Scientist: The target is ClpS, the ATP-dependent Clp protease adapter protein of Alkalispirochaeta. Its largely helical site sets acidic and basic side chains among exposed hydrophobic ones. How can an antibody Fv cover the greasy patches while giving those charges suitable partners?

The target sequence is MGRTESPDRAVDRAIRELVQEPKRYRVILHNDNYTTMDFVVEVLRLVFHKSPVESHAIMMKIHKTGQGIVGVYSYDIAATRAARTRSLAKEGGYPLKCTIEEVS

The starting Fv is VH: QVQLVQSGSELKKPGASVKVSCKASGYTFTKHSLNWVRQAPGQGLEWMGWISTFFGEATYAQGFTGRFVFSLDTSVSTAYLQISSLKAEDTAVYYCAREGQLNWRDSSYYYYLPVWGQGTTVTVSS VL: DIQMTQSPSTLSASVGDRVTITCRASQSIDDWLAWYQQKPGKAPKLLIYKASTLQSGVPSRFSGSGSGTEFTLTISSLQPDDFATYYCQQNWYDPSTFGQGTKLEIK

Modelled complex:
């Protein structure tokens, strides 16, 4: 541990870092006939930290196309925000569906 | 009639705390979030942040992340602004303002402030 | 942060005049611009949202135009009730920001 890293070990370390690059996950909100647009916008602003213009654009996409990508995050962040969204929807009595999927 | 009524003026010394109330009436309190806006004497309007009346959680503009706390009591349809460790520069009129109702044809209306409280003057003097 | 710059800072005009107040954004905000009127000792009042849409109950002599970075508020025939300070506001990105204000005074 007290020695300068050799070129071969530097290459190995760089390869390991590339192989270990964190997987990314997209969070998706899905349209339904009961969840209000107001609620969706509030979730986007509060949980996902979206600006007003971003919240409006995503909400309109969900409404128009049936779903919308909210963001792309590491697994831990995506799972936490999805879980928070589902919890808020349950408390509000809304069937809002929030899913995550791996980006490849 | 949709209305926001704020508590009366406050005269405070530096280091004290103040809690401004904003009571809503004429609409369903939890369906419209509130913004707080500051106006120092002779100055323009400054957005402080907003609080979700759906969830009871606040977002603060960067200059307001320390001594300023937004809170709610939904049982009495009232929002609060608390300022701790008051400084002379906190002297201002503080407004609560309700966000517009979301309209799908004109959903951006939601982000503007059609309803304002009358303002609460907080004066901090040594 | 998006800076909102109003001009002029003070405008003197007479009843019946057509007046124009401008607001410039430091970056594009599309049409996410509101105009407010404030009289001394009173809360601001929403006049226009989405750059050009008149709020309910606001007289039709008020109009707004523009998109992107340049916006105008126009009063087609100034009335005594219109002497006030006017603010623009963007709500495109947080933090929301107001212009510094334009004081409209009687000549």
């Amino acid at each position: 541990m007290g020695r300068t890293e050799s070129p071969d070990r530097a290459v190995d370390r760089a390869i390991r870092e590339l192989v270990q690059e964190p997987k990314r996950y997209r969070v998706i909100l899905h349209n339904d006939n009961y969840t209000t647009m107001d609620f969706v916008v509030e979730v986007l602003r509060l949980v996902f930290h979206k600006s007003p213009v971003e919240s409006h654009a995503i909400m309109m996409k969900i409404h128009k196309t049936g779903q919308g990508i909210v963001g792309v995050y590491s697994y831990d962040i995506a799972a936490t925000r999805a879980a928070r969204t589902r919890s808020l929807a349950k408390e509000g009595g809304y069937p809002l569906k929030c899913t995550i999927e791996e980006v490849s | 009639q949709v209305q926001l009524v704020q508590s009366g003026s406050e005269l405070k010394k530096p280091g004290a705390s103040v809690k401004v109330s904003c009571k809503a009436s004429g609409y369903t309190f939890t369906k419209h979030s509130l913004n707080w806006v500051r106006q120092a004497p002779g100055q323009g309007l400054e957005w402080m942040g907003w609080i979700s009346t759906f969830f009871g959680e606040a977002t603060y503009a960067q200059g307001f992340t320390g001594r300023f706390v937004f809170s709610l009591d939904t049982s009495v349809s009232t929002a609060y602004l608390q300022i701790s460790s008051l400084k002379a520069e906190d002297t201002a009129v503080y407004y609560c303002a309700r966000e517009g109702q979301l309209n799908w044809r004109d959903s951006s209306y939601y982000y503007y402030l059609p309803v304002w409280g009358q303002g609460t003057t907080v004066t901090v003097s040594s | 942060d998006i800076q909102m710059t109003q001009s002029p800072s003070t405008l003197s005009a007479s009843v019946g005049d057509r007046v124009t107040i401008t607001c410039r954004a430091s970056q594009s905000i599309d049409d996410w611009l509101a105009w407010y009127q404030q009289k001394p000792g009173k809360a601001p009042k929403l006049l226009i949202y989405k750059a050009s849409t008149l709020q309910s109950g606001v007289p039709s002599r008020f109009s707004g135009s523009g998109s992107g970075t340049e916006f105008t508020l126009t009063i087609s025939s100034l009335q005594p009730d219109d002497f006030a300070t006017y603010y623009c506001q963007q709500n495109w990105y947080d933090p929301s920001t107001f212009g510094q204000g334009t004081k409209l005074e009687i000549k």

Colleague: The structures and outcomes I describe are all predictions, with no experiment behind them. HC and LC mark the binder's heavy and light chains, numbered sequentially along each, and residues without a chain label belong to the target.

Scientist: What does HC S107T, in CDR-H3, do?

Colleague: The predicted effect is strongly positive. The serine hydrogen-bonds to His56, whereas threonine makes a backbone hydrogen bond there and also rests against Met37 and Met60. Its extra methyl group probably suits those nonpolar methionines. Although HC Tyr111 loses its bond to the Pro52 backbone, this variant becomes the parent, the design on which further edits are made.

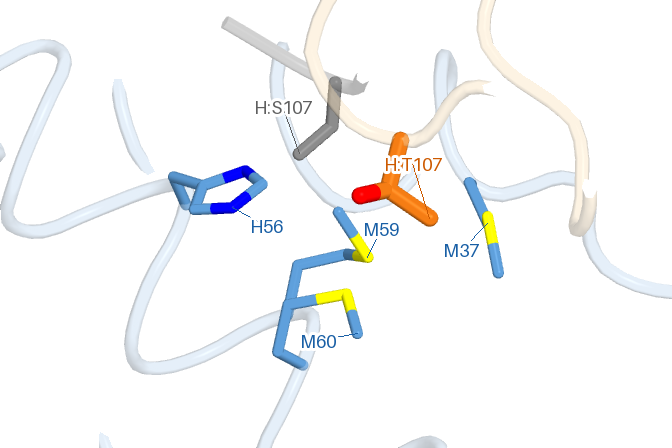
HC S107T beside target Met37, His56, Met59 and Met60, with the old side chain gray, the new one orange and target residues blue. The close-ups each come from a single predicted structure, whose polar contacts are dashed; only those that persist from model to model count as bonds in the text.

Scientist: And LC D94I, in CDR-L3?

Colleague: Strongly negative, so the parent stays. Isoleucine touches Ser51 and Pro52 but cannot replace the aspartate's salt bridge to Arg45. HC Tyr110 also loses its hydrogen bond to Arg45. Depriving that charge of partners seems to outweigh a new bridge from HC Lys31 to Asp38.

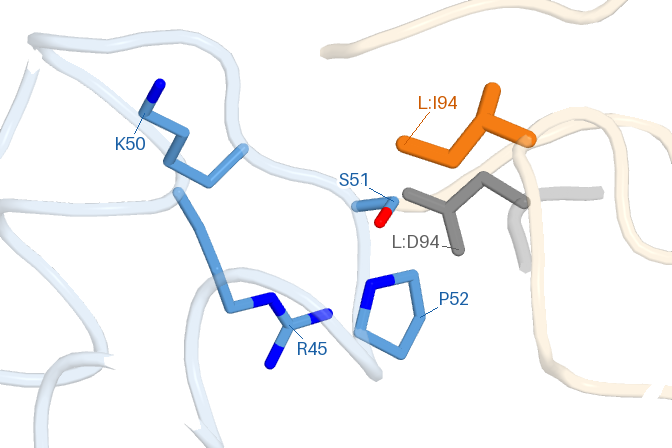
LC D94I with target Arg45, Ser51 and Pro52.

Scientist: How does HC N103V fare in CDR-H3?

Colleague: Its predicted effect is negative, and it is dropped. Asparagine only grazes Met37, and valine makes no lasting contact. The cost may lie in loop shape, since HC Leu102 and HC Thr107 lose backbone hydrogen bonds to Asp38 and His56, though the threonine finds another bond to His56.

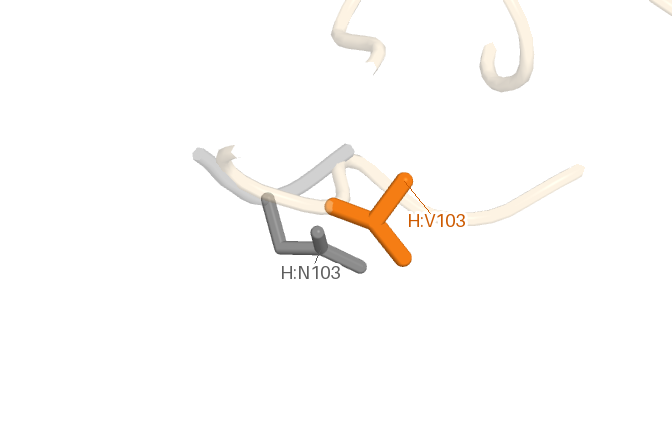
HC N103V, with the old binder laid onto the new pose.

Scientist: What about HC F55H, in CDR-H2?

Colleague: The prediction is strongly negative. Phenylalanine nestles among Phe39, Glu42, Val43, Leu46 and Leu88, and it stays. The histidine variant cannot be placed reliably, so I can only infer that a smaller, polar ring suits this mostly hydrophobic patch poorly.

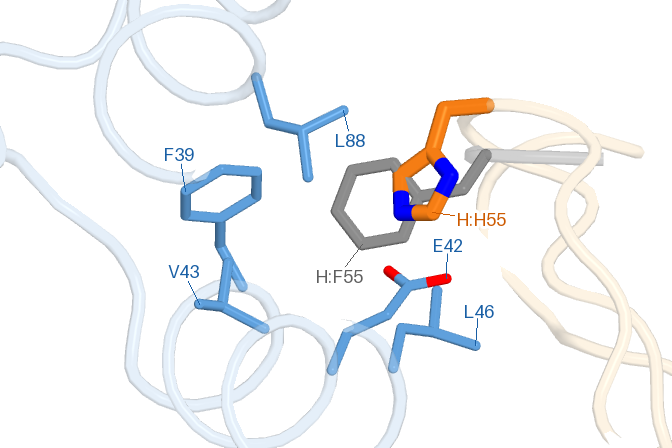
HC F55H with target Phe39, Val43, Leu46 and Leu88.

Scientist: And HC S108D, in CDR-H3?

Colleague: That has a large negative effect and is set aside. Serine has no stable contact, while aspartate hydrogen-bonds to His56. However, HC Thr107 loses its backbone bond to that histidine, so the new interaction may displace a more useful one.

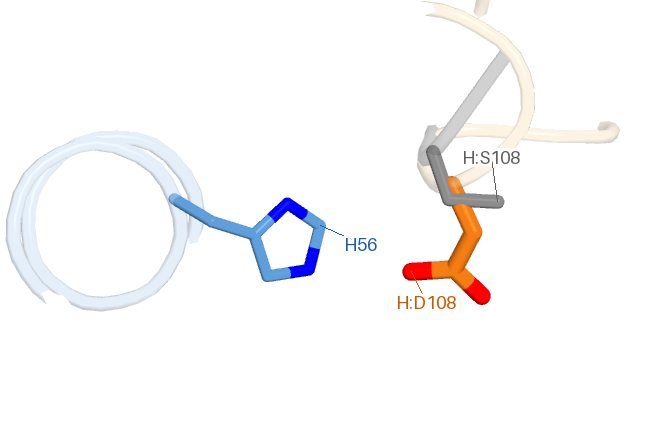
HC S108D with target His56.

Scientist: What comes of HC T59D, in CDR-H2?

Colleague: A strongly negative prediction, so threonine remains. It merely brushes Leu46, and the variant has no dependable placement. A charge near that leucine could be costly, but the contacts do not settle it.

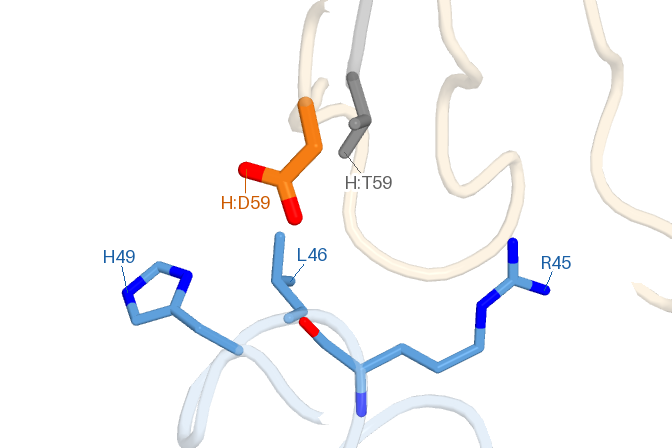
HC T59D with target Arg45, Leu46 and His49.

Scientist: How about HC S52D + HC Y111W, in CDR-H2 and CDR-H3?

Colleague: Together they are strongly negative, and neither is kept. HC Ser52 hydrogen-bonds to Glu42, whereas the aspartate meets His49 in a shifted pose, and HC Ser33 loses Glu42 too. Tryptophan lies against Arg45 and Pro52, without the tyrosine's bonds to Ser55 and the His56 backbone. Repulsion between aspartate and Glu42 is plausible, but the bulkier ring could also drive the shift.

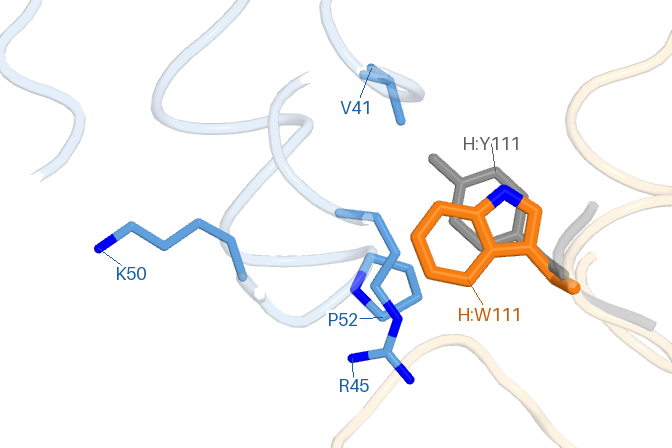
HC Y111W with target Val41, Arg45 and Pro52, the old binder laid onto the new pose.

Scientist: What does HC T107R do?

Colleague: The predicted effect is strongly negative. Threonine fits against Met37 and Met60 and is retained. Arginine yields no trustworthy pose, perhaps because it is too long and charged for a spot that accepts serine and favors threonine.

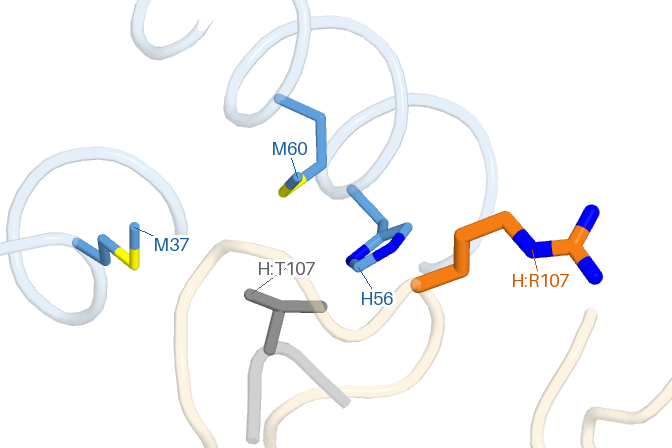
HC T107R laid onto the earlier design's pose, with target Met37, His56 and Met60.

Scientist: And LC W92M, in CDR-L3?

Colleague: Positive, and this variant becomes the parent. Both residues lean on Val53 and share a backbone-to-backbone hydrogen bond with it, while HC Thr107 loses contact with Met37. Flexible methionine may fit more comfortably, but the contacts do not explain the gain.

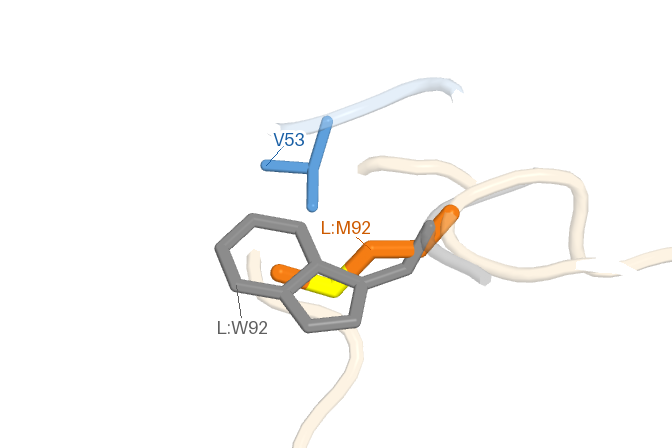
LC W92M with target Val53.

Scientist: What about HC F54R + HC E57Q, both in CDR-H2?

Colleague: The pair has a positive predicted effect and is carried forward. Arginine keeps the phenylalanine's contact with Phe39, gives up Gly92 and Tyr94, and forms salt bridges with Asp38 and Glu42. Glutamine trades the glutamate's bridge to Arg84 for contact with Leu46. Elsewhere, HC Trp104 gains Met37 and Met60, while HC Leu102 and HC Tyr110 lose hydrogen bonds. Pairing with the acidic patch looks helpful, but neither edit can be credited alone.

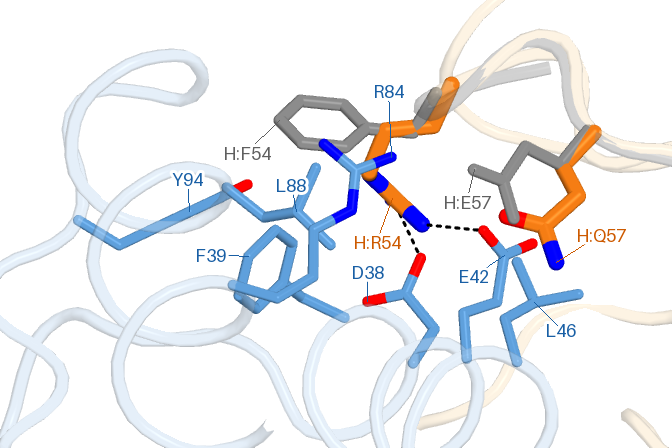
HC F54R + HC E57Q with target Asp38, Phe39, Glu42, Leu46 and Arg84.

Scientist: How does LC W32L, in CDR-L1, compare?

Colleague: It comes out strongly negative, so tryptophan stays. The broad ring spans Pro52, Val53 and His56, while leucine reaches only Val53, and HC Tyr111 loses its bond to His56. Hydrophobicity without that breadth appears insufficient.

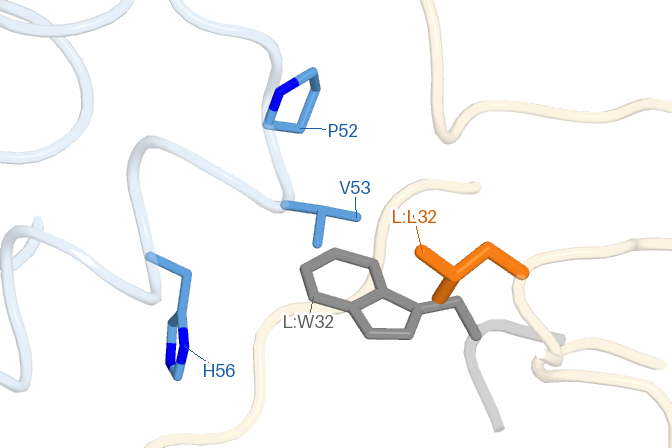
LC W32L with target Pro52, Val53 and His56.

Scientist: And HC F55G + LC Y93N, in CDR-H2 and CDR-L3?

Colleague: The predicted effect is large and negative, leaving the parent unchanged. Glycine vacates the patch around Val43 and Leu46, and asparagine only skims Ser51 and Val53, where tyrosine sits snugly. Losing either ring's surface could be responsible.

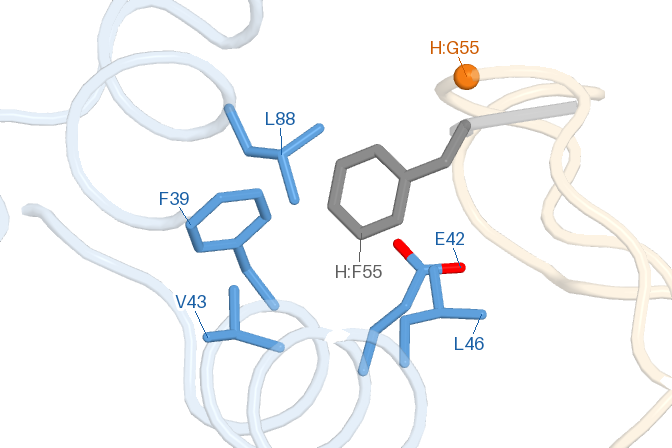
HC F55G with target Phe39, Val43, Leu46 and Leu88.

Scientist: What happens with HC S52G + HC R54L?

Colleague: The effect is negative, and both are dropped. Glycine removes a hydroxyl that bonds to Glu42, and HC Ser33 loses its bond there too. Leucine keeps Phe39 and makes a backbone bond to Glu42, but cannot form the arginine's salt bridges. Together they probably leave the acidic patch underserved.

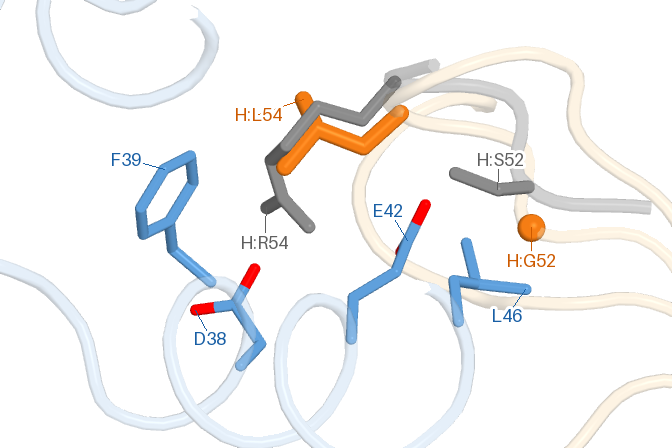
HC S52G + HC R54L with target Asp38, Phe39, Glu42 and Leu46.

Scientist: And HC K31N, in CDR-H1?

Colleague: Essentially neutral, so the parent stands. Either side chain only just reaches Asp38, which suggests a peripheral position. HC Trp104 loses Met60 at little apparent cost.

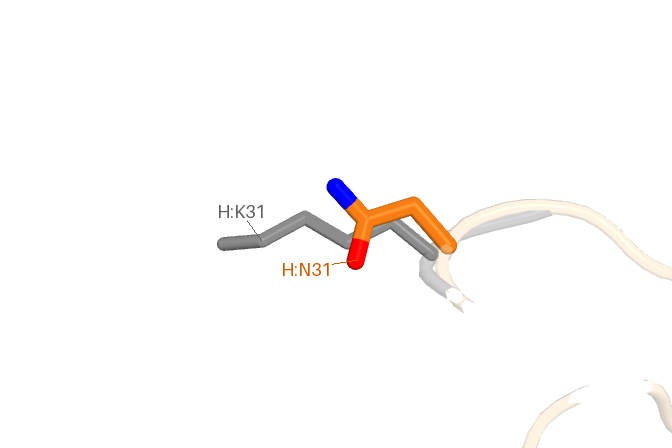
A close-up of HC K31N.

Scientist: How about HC R54M + LC N91D, the latter in CDR-L3?

Colleague: That variant is strongly negative and is not kept. Methionine lies against Asp38, Phe39 and Glu42 without balancing the acids as arginine does. The aspartate, like the asparagine, scarcely meets Pro52. The lost salt bridges may matter, but so may the added charge.

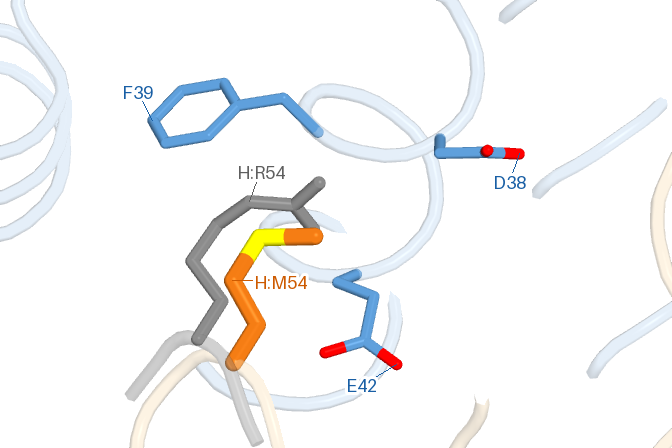
HC R54M with target Asp38, Phe39 and Glu42.

Scientist: What does HC W50F + HC R54K do in CDR-H2?

Colleague: Its predicted effect is negative, so the parent remains. Phenylalanine keeps Arg45 and Leu46 but loses the tryptophan's contact with Glu42. Lysine touches Phe39 yet forms neither salt bridge, so arginine's forked, charged tip may matter, though the two edits cannot be separated.

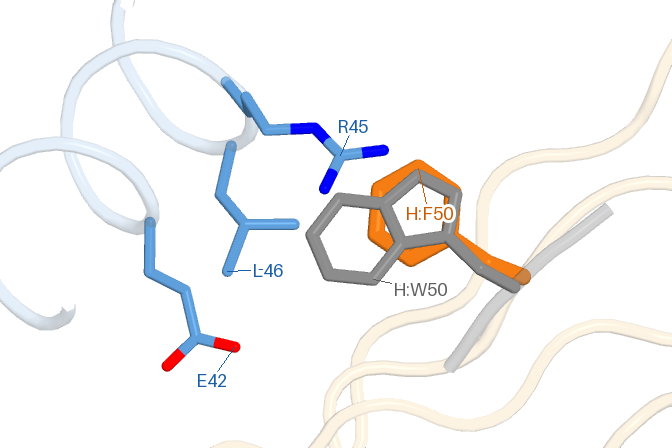
HC W50F with target Glu42, Arg45 and Leu46.

Scientist: Which design is best overall?

Colleague: The one carrying HC F54R + HC E57Q + HC S107T + LC W92M. Relative to the start, the predicted effect is strongly positive, and the interface is modelled with confidence.

Its sequence is VH: QVQLVQSGSELKKPGASVKVSCKASGYTFTKHSLNWVRQAPGQGLEWMGWISTRFGQATYAQGFTGRFVFSLDTSVSTAYLQISSLKAEDTAVYYCAREGQLNWRDTSYYYYLPVWGQGTTVTVSS VL: DIQMTQSPSTLSASVGDRVTITCRASQSIDDWLAWYQQKPGKAPKLLIYKASTLQSGVPSRFSGSGSGTEFTLTISSLQPDDFATYYCQQNMYDPSTFGQGTKLEIK

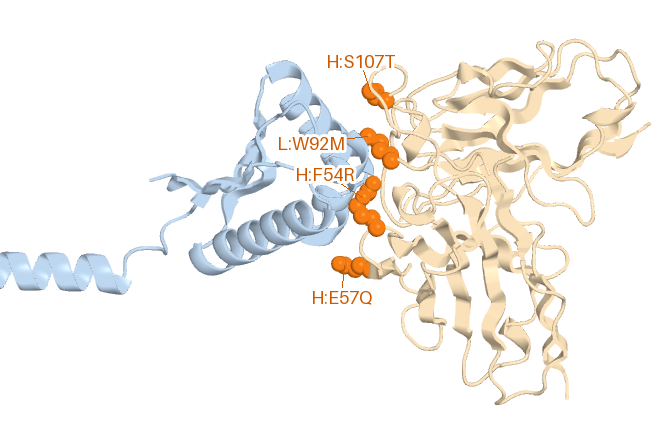
The final complex, with the target pale blue, the binder pale orange and side chains that differ from the start as orange spheres.

Scientist: So what does this target want from a binder?

Colleague: The predictions favor broad hydrophobic rings at HC Phe55, over the Phe39 and Leu46 patch, and at LC Trp32, across Pro52, Val53 and His56. They favor compact HC Thr107 against Met37 and Met60, alongside HC Trp104, and methionine over tryptophan at LC 92, beside Val53.

For the charges, they favor acidic LC Asp94 opposite Arg45. Around Asp38 and Glu42, they appear to favor HC Arg54 supported by the HC Ser52 hydroxyl, although that evidence comes from paired edits.

They disfavor shrinking HC Phe55 or LC Trp32, removing those charge partners, or placing arginine at HC 107. Even positions with little contact need care, as aspartate at HC 59 or HC 108 and valine at HC 103 all have negative predicted effects.